# Reading a nanobody interface on a RelE/StbE family toxin

The target is a bacterial mRNA interferase toxin of the RelE/StbE family, from a type II toxin-antitoxin system: MIKISWDQGFKRVYRKKVKNDDELKSRFWGAVEMFAKDPFQSRLRTHKLTGKLDGLWAFSVSYDCRVIFKFLSKKEILLIDIGGHDEVY

The starting binder is a nanobody (VHH) of 118 residues: EVQLVESGGGLVQPGRSLTLSCAASGFTVRYFTMGWYRQAPGKQRELVAAIDNSGTKYADSVKGRFTISRDNAKNSIYLQMNSLRPEDTALYYCARAIDLDDDDFSVWGQGTQVTVSS

Folding the sequences together gives this model.
Amino acid sequence: MIKISWDQGFKRVYRKKVKNDDELKSRFWGAVEMFAKDPFQSRLRTHKLTGKLDGLWAFSVSYDCRVIFKFLSKKEILLIDIGGHDEVY
Amino acid sequence: EVQLVESGGGLVQPGRSLTLSCAASGFTVRYFTMGWYRQAPGKQRELVAAIDNSGTKYADSVKGRFTISRDNAKNSIYLQMNSLRPEDTALYYCARAIDLDDDDFSVWGQGTQVTVSS
Repeated sequence: MIKISWDQGFKRVYRKKVKNDDELKSRFWGAVEMFAKDPFQSRLRTHKLTGKLDGLWAFSVSYDCRVIFKFLSKKEILLIDIGGHDEVY
Repeated sequence: EVQLVESGGGLVQPGRSLTLSCAASGFTVRYFTMGWYRQAPGKQRELVAAIDNSGTKYADSVKGRFTISRDNAKNSIYLQMNSLRPEDTALYYCARAIDLDDDDFSVWGQGTQVTVSS
């Protein structure tokens, strides 16, 4: 199972966008649980990013919302950002 | 809805044992770091024990006396408390935590009172 750590910037975005939005919060924590169980299950659409986000990865929270992260090791990731498609690309 | 419900607290004599239980709903405990925290009157909340897939962690004050465990089938965690001391008197909370030191990102129960006195 993968350990999930939070970047300080991600904590700020979570407090701003997620903490008080019950629908998004529920979807976010559900997606984290799915990721911890199987990072590459098809519903998450986990994929490596390119261009200015090269070296980073994304998984989906909802159709319009994704989490940006990076691997710290084979068994540990760092959450970096969350937002809609246009907000995080 | 995510909930944590603690039980098993009570009044016990020094040297006795007590088992705390925490039943979780709305998420699966095996995929998260789970912890027991305690808060005595006038003190800050402190970590007592934590468990995840990589192992367990204990506060120095409880090592050798307390054991955290997890039952994935019951979606629950437990705290076995042996050799209880008056200093263990506190409100004990079960928590799901991403960061053991930052409660903005944790889910907490209402707590269960443990009182150790003669």

The site is mostly helical. The target's helices present positively charged Lys11, Arg15 and Lys19, aromatic Tyr14 and Trp29, and a patch formed by Glu33, Ala36 and Lys37. Its strand residues Lys3 and Trp6 and loop residue Met1 lie alongside. The binder's CDR1 loop sits around Glu33, CDR2 lies by Met1, and CDR3 spans the aromatic and positive residues.

Numbering is sequential along each chain and follows no antibody scheme. All structures and binding effects here are computed, not measured in a laboratory. Each mutant is built on the running best, initially the starting binder, and compared with it.

## CDR3 and the positive patch

The first mutant puts aspartate in place of the binder's Phe105, whose ring rests against target Tyr14 and Arg15. The substitution is predicted to destabilize the complex greatly. No reliable binding arrangement emerges, so new contacts cannot be read. A small, charged side chain may be a poor replacement for the ring, even with an arginine nearby.

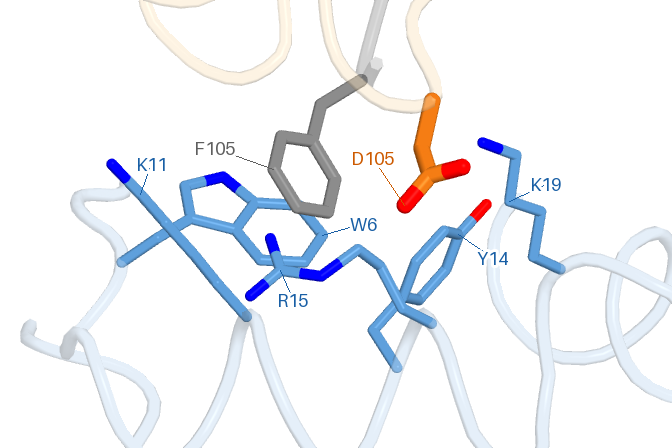
Aspartate (orange) replaces binder Phe105 (gray), with target Trp6, Lys11, Tyr14, Arg15 and Lys19 in blue. Here and below, any dashes link polar atoms that lie close in one sampled model; only those that persist from model to model count as bonds in the text.

Next, lysines stand in place of binder Asp99, which forms a salt bridge with target Lys11, and binder Asp104, which pairs with target Arg15 and Lys19. Against the running best, this mutant likely loses heavily on predicted binding. Its position on the target is uncertain. Repulsion between like charges is a reasonable explanation, although the share of each substitution is unknown.

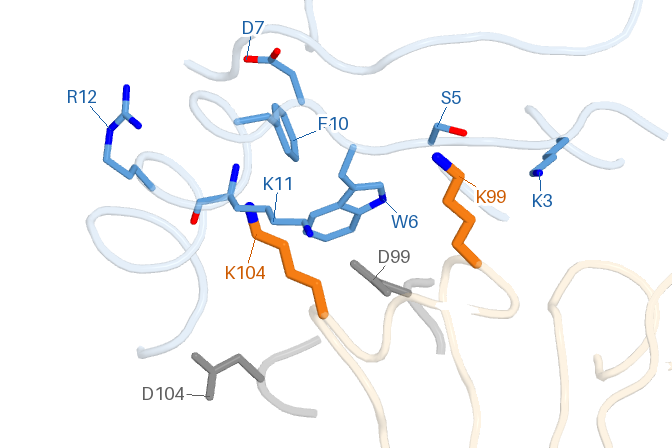
Lysines replace binder Asp99 and Asp104, overlaid on the earlier pose near target Trp6, Asp7, Lys11 and Arg12.

## CDR3 and the target's tryptophans

Tyrosine goes in place of binder Arg96, which lies against target Trp29. The prediction marks this as strongly affinity-reducing and offers no dependable structure. Arginine's flat, positive tip can interact favorably with a tryptophan ring, and a neutral, stiffer tyrosine may not reproduce that fit.

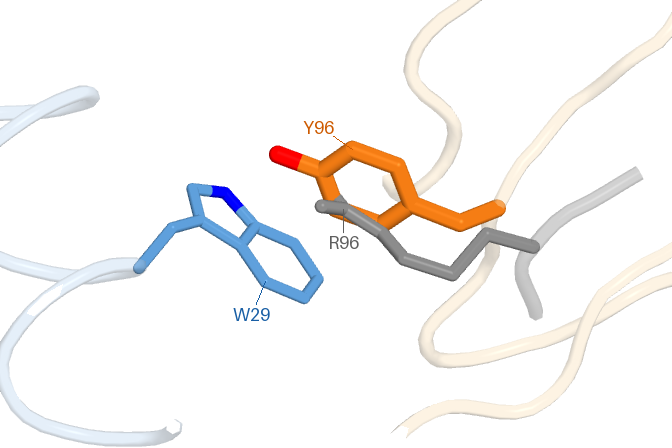
Tyrosine replaces binder Arg96 beside target Trp29.

Another mutant has phenylalanine in place of binder Ile98, which touches target Trp6 and Trp29. It is predicted to bind far more tightly than the running best and takes over that role. Phe98 keeps both contacts, reaches target Lys11 and Tyr14, and makes a backbone hydrogen bond with Trp6. Binder Asp102 also settles against Lys11. The broader ring probably fills this aromatic surface more completely than branched isoleucine does.

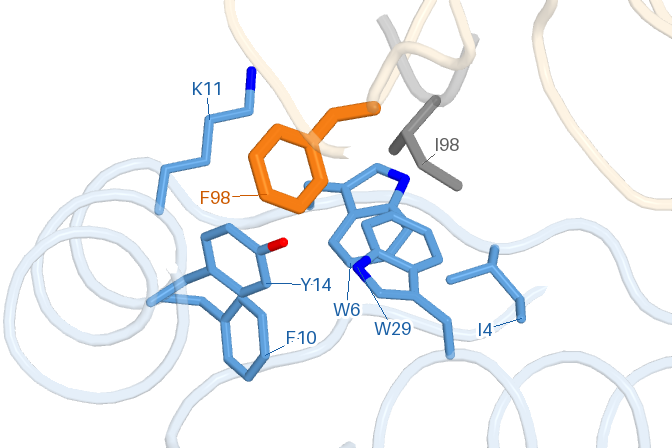
Phenylalanine replaces binder Ile98 among target Trp6, Lys11, Tyr14 and Trp29.

With Phe98 carried forward, glycine goes in place of binder Arg96, still a neighbor of target Trp29. The computed outcome is a much less stable complex, with no well-defined placement. Glycine removes the side chain and loosens the backbone, and either effect could unsettle the base of CDR3.

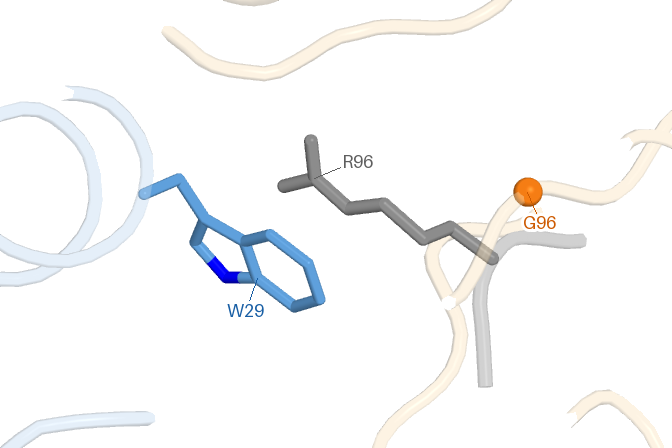
Glycine replaces binder Arg96 beside target Trp29.

Lysine in place of binder Arg96 changes the shape of the group facing target Trp29 while keeping its charge. Against the running best, it likely loses by a wide margin in predicted binding. Its contacts cannot be trusted, but the result suggests that charge alone is insufficient. Arginine's planar tip, or its hydrogen-bonding capacity, may supply what tyrosine, glycine and lysine all lack.

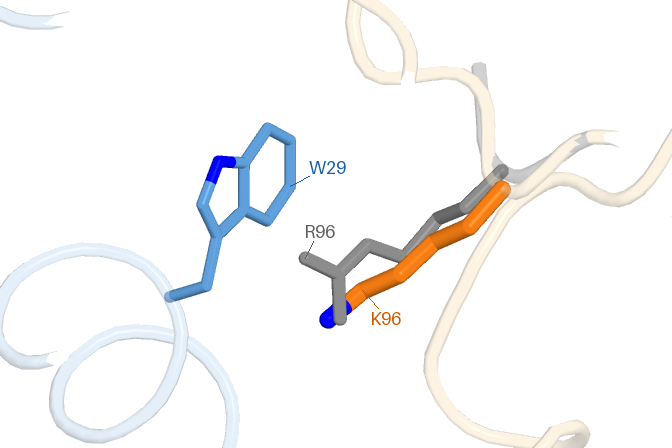
Lysine replaces binder Arg96, overlaid on the earlier pose beside target Trp29.

## CDR1 and CDR3 along the helical surface

One mutant combines aspartate in place of binder Tyr31 with leucine in place of binder Arg96. The tyrosine contacts target Met1, Glu33, Ala36 and Lys37, while the arginine meets Trp29. The pair is predicted to be strongly affinity-reducing, and the binding geometry is unresolved. Aspartate gives up a broad ring and may repel Glu33, but losing Arg96 could explain the result by itself.

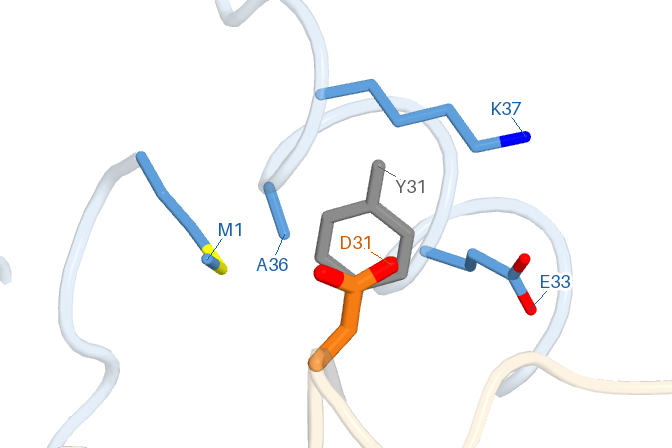
Aspartate replaces binder Tyr31, overlaid on the earlier pose with target Met1, Glu33, Ala36 and Lys37.

The next has valine in place of binder Phe32 and tyrosine in place of binder Phe105. In the running best, Phe32 lies against target Trp29, Val32 and Glu33, whereas Phe105 no longer holds a consistent target contact. This mutant is expected to bind far less tightly, and it finds no convincing orientation. Valine may be too short to cover the helical surface, though an effect from Tyr105 cannot be excluded.

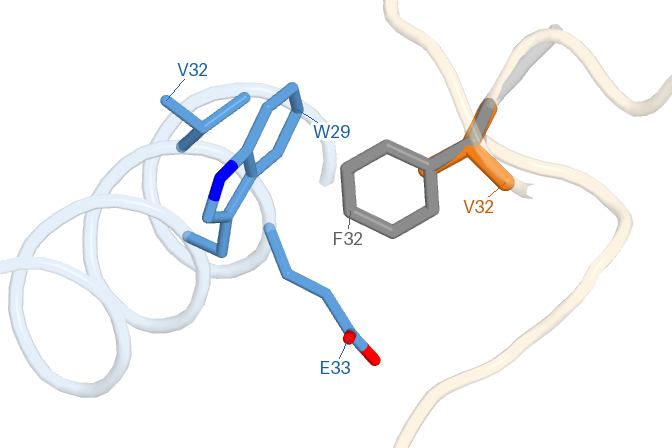
Valine replaces binder Phe32, overlaid on the earlier pose with target Trp29, Val32 and Glu33.

Glutamate in place of binder Tyr31 comes together with tryptophan in place of binder Asp102. Tyr31 covers the patch around target Glu33, and Asp102 forms salt bridges with target Lys11 and Arg15. The modelled outcome is a severely destabilized complex whose contacts remain uncertain. Either substitution could be responsible, since one brings an acid toward another acid and the other takes a negative partner away from the positive patch.

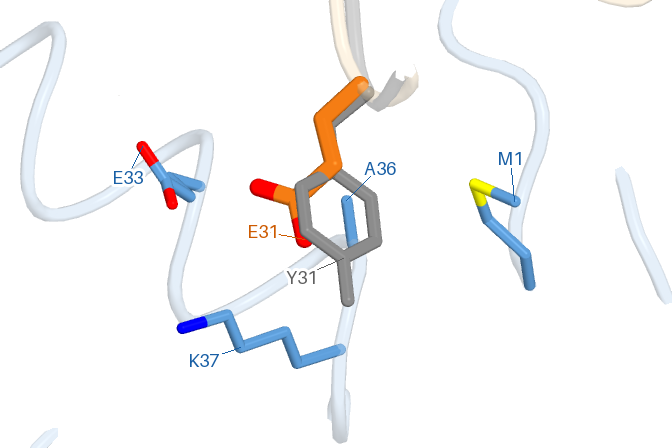
Glutamate replaces binder Tyr31, overlaid on the earlier pose with target Met1, Glu33, Ala36 and Lys37.

## The target's N-terminus and the Tyr14 region

Methionine now goes in place of binder Arg30, and tyrosine in place of binder Asp104. Arg30 only grazes target Met1, while Asp104 has a salt bridge with target Lys19. Against the running best, the pair likely wins on predicted binding, and both substitutions are carried forward.

Met30 rests against Met1, and Tyr104 lies along target Tyr14 and Lys19, with a hydrogen bond to Tyr14. Added nonpolar contact plausibly outweighs the lost salt bridge, because a lysine offers a hydrocarbon stem as well as a charge. Neither substitution can be credited alone.

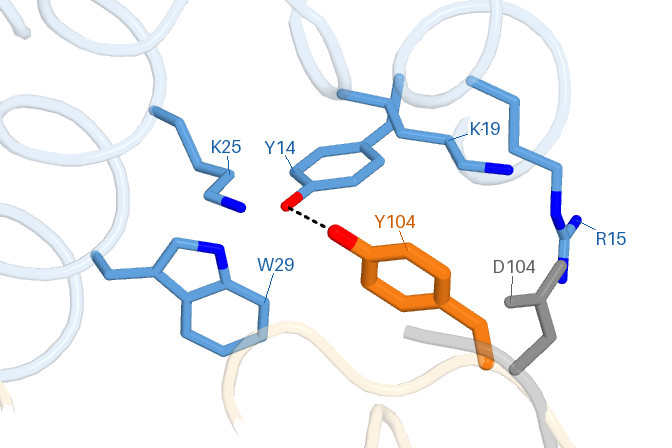
Tyrosine replaces binder Asp104 near target Tyr14, Arg15, Lys19, Lys25 and Trp29.

Tryptophans go in place of binder Ser54, which brushes target Lys3, and binder Phe98, which sits among target Trp6, Lys11, Tyr14 and Trp29. The combination is computed to be strongly affinity-reducing. Trp54 contacts target Ile2 and Lys3, and Trp98 adds target Phe10 to the neighbors of position 98. However, the backbone hydrogen bond to Trp6 disappears, as do binder Tyr104's hydrogen bond to Tyr14 and binder Asp102's close packing against Lys11. The extra bulk may push CDR3 out of alignment: touching more residues need not mean fitting better.

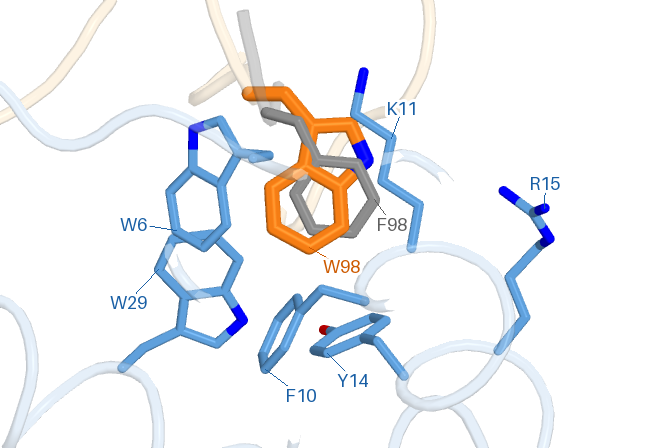
Tryptophan replaces binder Phe98 among target Trp6, Phe10, Lys11, Tyr14 and Trp29.

Alanine in place of binder Phe105 removes a ring that has no lasting contact with the target. This mutant is predicted to bind about as tightly as the running best, which keeps Phe105. Alanine makes no regular contact either, so the ring appears dispensable in this setting. The earlier aspartate differs both in carrying a charge and in replacing a ring that still touches the target.

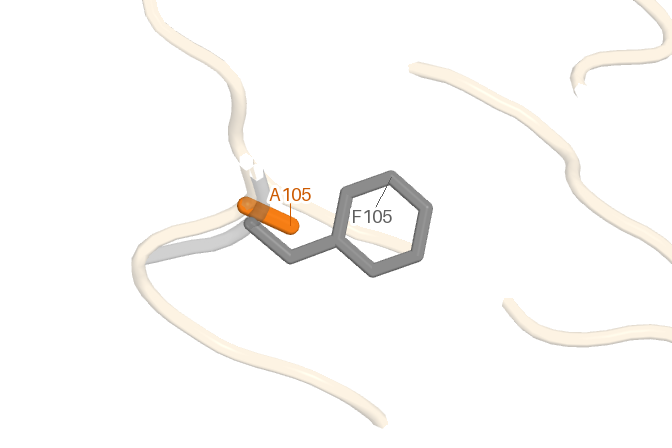
Alanine replaces binder Phe105, with no target residue close enough to show.

The following mutant pairs alanine in place of binder Phe105 with serine in place of binder Asn53. Phe105 has no steady partner, and Asn53 lightly touches target Met1. The predicted outcome is a greatly destabilized complex. Ser53 skims target Lys3, and Ala105 stays unengaged. Elsewhere, binder Asp102 loses its packing against target Lys11 and its salt bridge with Arg15, and binder Tyr104 loses its hydrogen bond to target Tyr14. Since alanine alone is neutral, serine or its combination with alanine seems responsible, perhaps by shifting how the nanobody sits.

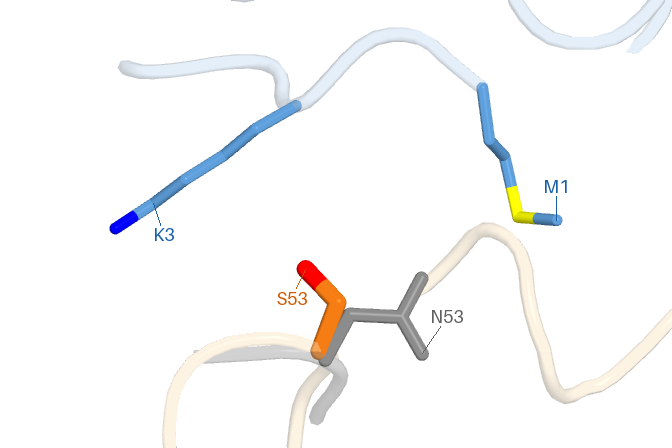
Serine replaces binder Asn53 near target Met1 and Lys3.

## The flanks of CDR3

Leucine in place of binder Arg96 is combined with alanine in place of binder Tyr104. The old residues contact target Trp29 and the target's Tyr14 and Lys19, respectively. Against the running best, this mutant likely loses badly on predicted binding, and it yields no credible arrangement. Alanine cannot supply tyrosine's ring or hydroxyl, but every mutant lacking Arg96 fares poorly, so the cost at position 104 cannot be separated out.

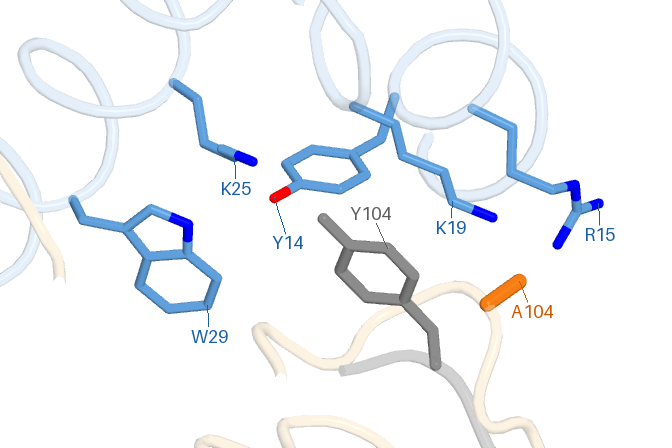
Alanine replaces binder Tyr104 near target Tyr14, Arg15, Lys19, Lys25 and Trp29.

Isoleucine goes in place of binder Ala97, which makes only glancing contact with target Trp29. The substitution is predicted to be strongly affinity-reducing, and the complex is too uncertain to interpret. One possibility is that a larger, branched side chain crowds the loop in its present form, disturbing binder Arg96 and Phe98 on either side.

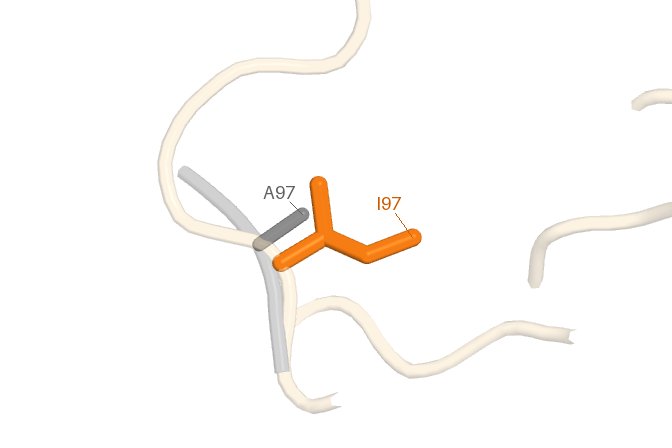
Isoleucine replaces binder Ala97, overlaid on the earlier pose with no target residue close enough to show.

Leucine in place of binder Phe98 alters the residue that meets target Trp6, Lys11, Tyr14 and Trp29. This mutant is expected to bind far less tightly than the running best, and it cannot be placed with confidence. Together with the isoleucine and tryptophan results, this suggests that the position favors a flat ring of moderate size over hydrophobic bulk in general.

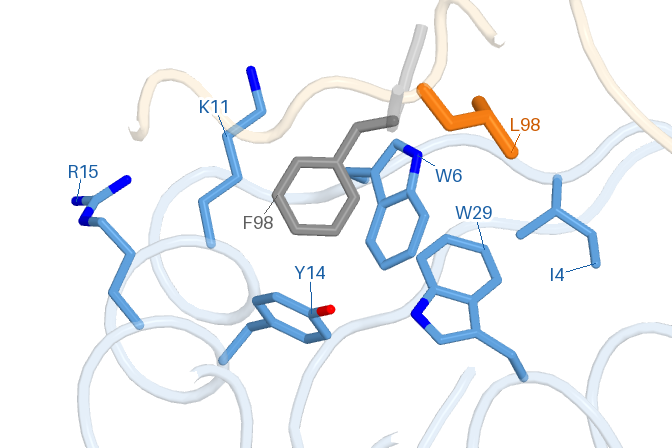
Leucine replaces binder Phe98 among target Trp6, Lys11, Tyr14 and Trp29.

Another mutant joins isoleucine in place of binder Ala97, at the fringe of target Trp29, with alanine in place of binder Phe105, which has no regular target partner. The pair is predicted to be affinity-enhancing and becomes the running best.

Neither new residue touches the target consistently, so the contacts do not explain the gain. Separately, Ile97 is very unfavorable and Ala105 is neutral. Removing the ring may make room for isoleucine within the binder, letting the pair support the shape of CDR3. The effects of single substitutions do not always add up.

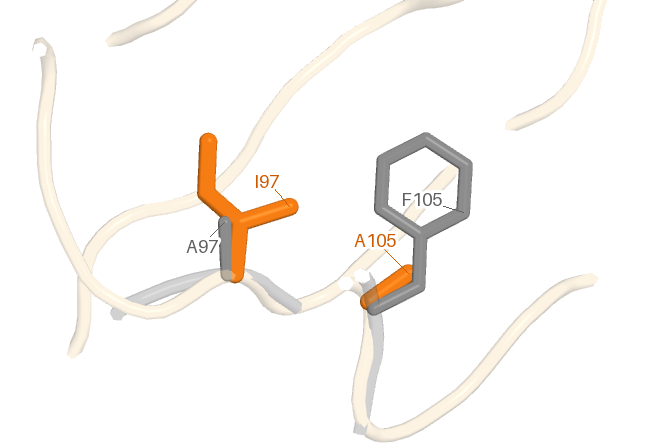
Isoleucine and alanine replace binder Ala97 and Phe105, with no target residue close enough to show.

## CDR2 beside Lys3

Aspartate goes in place of binder Ser54, which has marginal contact with target Lys3. This mutant is predicted to bind about as tightly as the running best, so Ser54 stays. Asp54 lies against Lys3 and forms a salt bridge with it. The attraction may only just repay the cost of drawing both charges away from water.

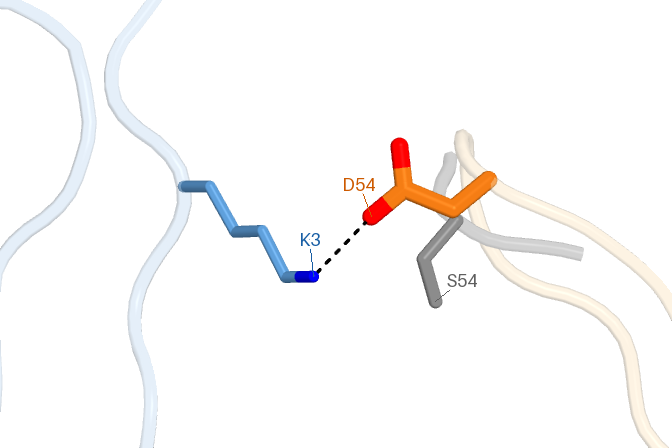
Aspartate replaces binder Ser54 beside target Lys3.

## The whole interface

The best design overall carries Met30, Ile97, Phe98, Tyr104 and Ala105, and is predicted to bind far better than the starting nanobody.

Its sequence is: EVQLVESGGGLVQPGRSLTLSCAASGFTVMYFTMGWYRQAPGKQRELVAAIDNSGTKYADSVKGRFTISRDNAKNSIYLQMNSLRPEDTALYYCARIFDLDDDYASVWGQGTQVTVSS

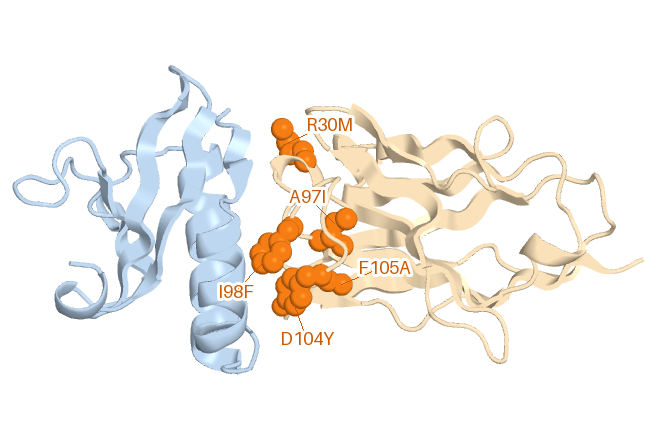
The final complex shows the target in pale blue and the binder in pale orange, with side chains that differ from the start as orange spheres.

The predictions favor a binder that covers the target's aromatic residues closely. Phenylalanine at binder position 98 reaches target Trp6, Tyr14 and Trp29, and arginine at 96 suits Trp29 better than any replacement tried. Binder Ser106 also meets Trp29 and makes a backbone hydrogen bond with target Lys25. Aspartates at 99 and 102 complement the target's Lys11 and Arg15 patch.

In CDR1, the favored design keeps the rings of Tyr31 and Phe32 against the helical surface, with Thr28 hydrogen-bonded to target Glu33. Methionine at 30, against target Met1, is favored jointly with tyrosine at 104, against target Tyr14 and Lys19. Isoleucine at 97 is favored only when accompanied by alanine at 105.

The predictions disfavor replacing binder Arg96 or putting an aliphatic side chain at 98. On the evidence of paired substitutions, they also disfavor reversing CDR3's negative charges, removing CDR1's rings, shortening Asn53 to serine, and placing tryptophans at 54 and 98. An added contact appears most useful when it leaves the fit around Phe98 intact.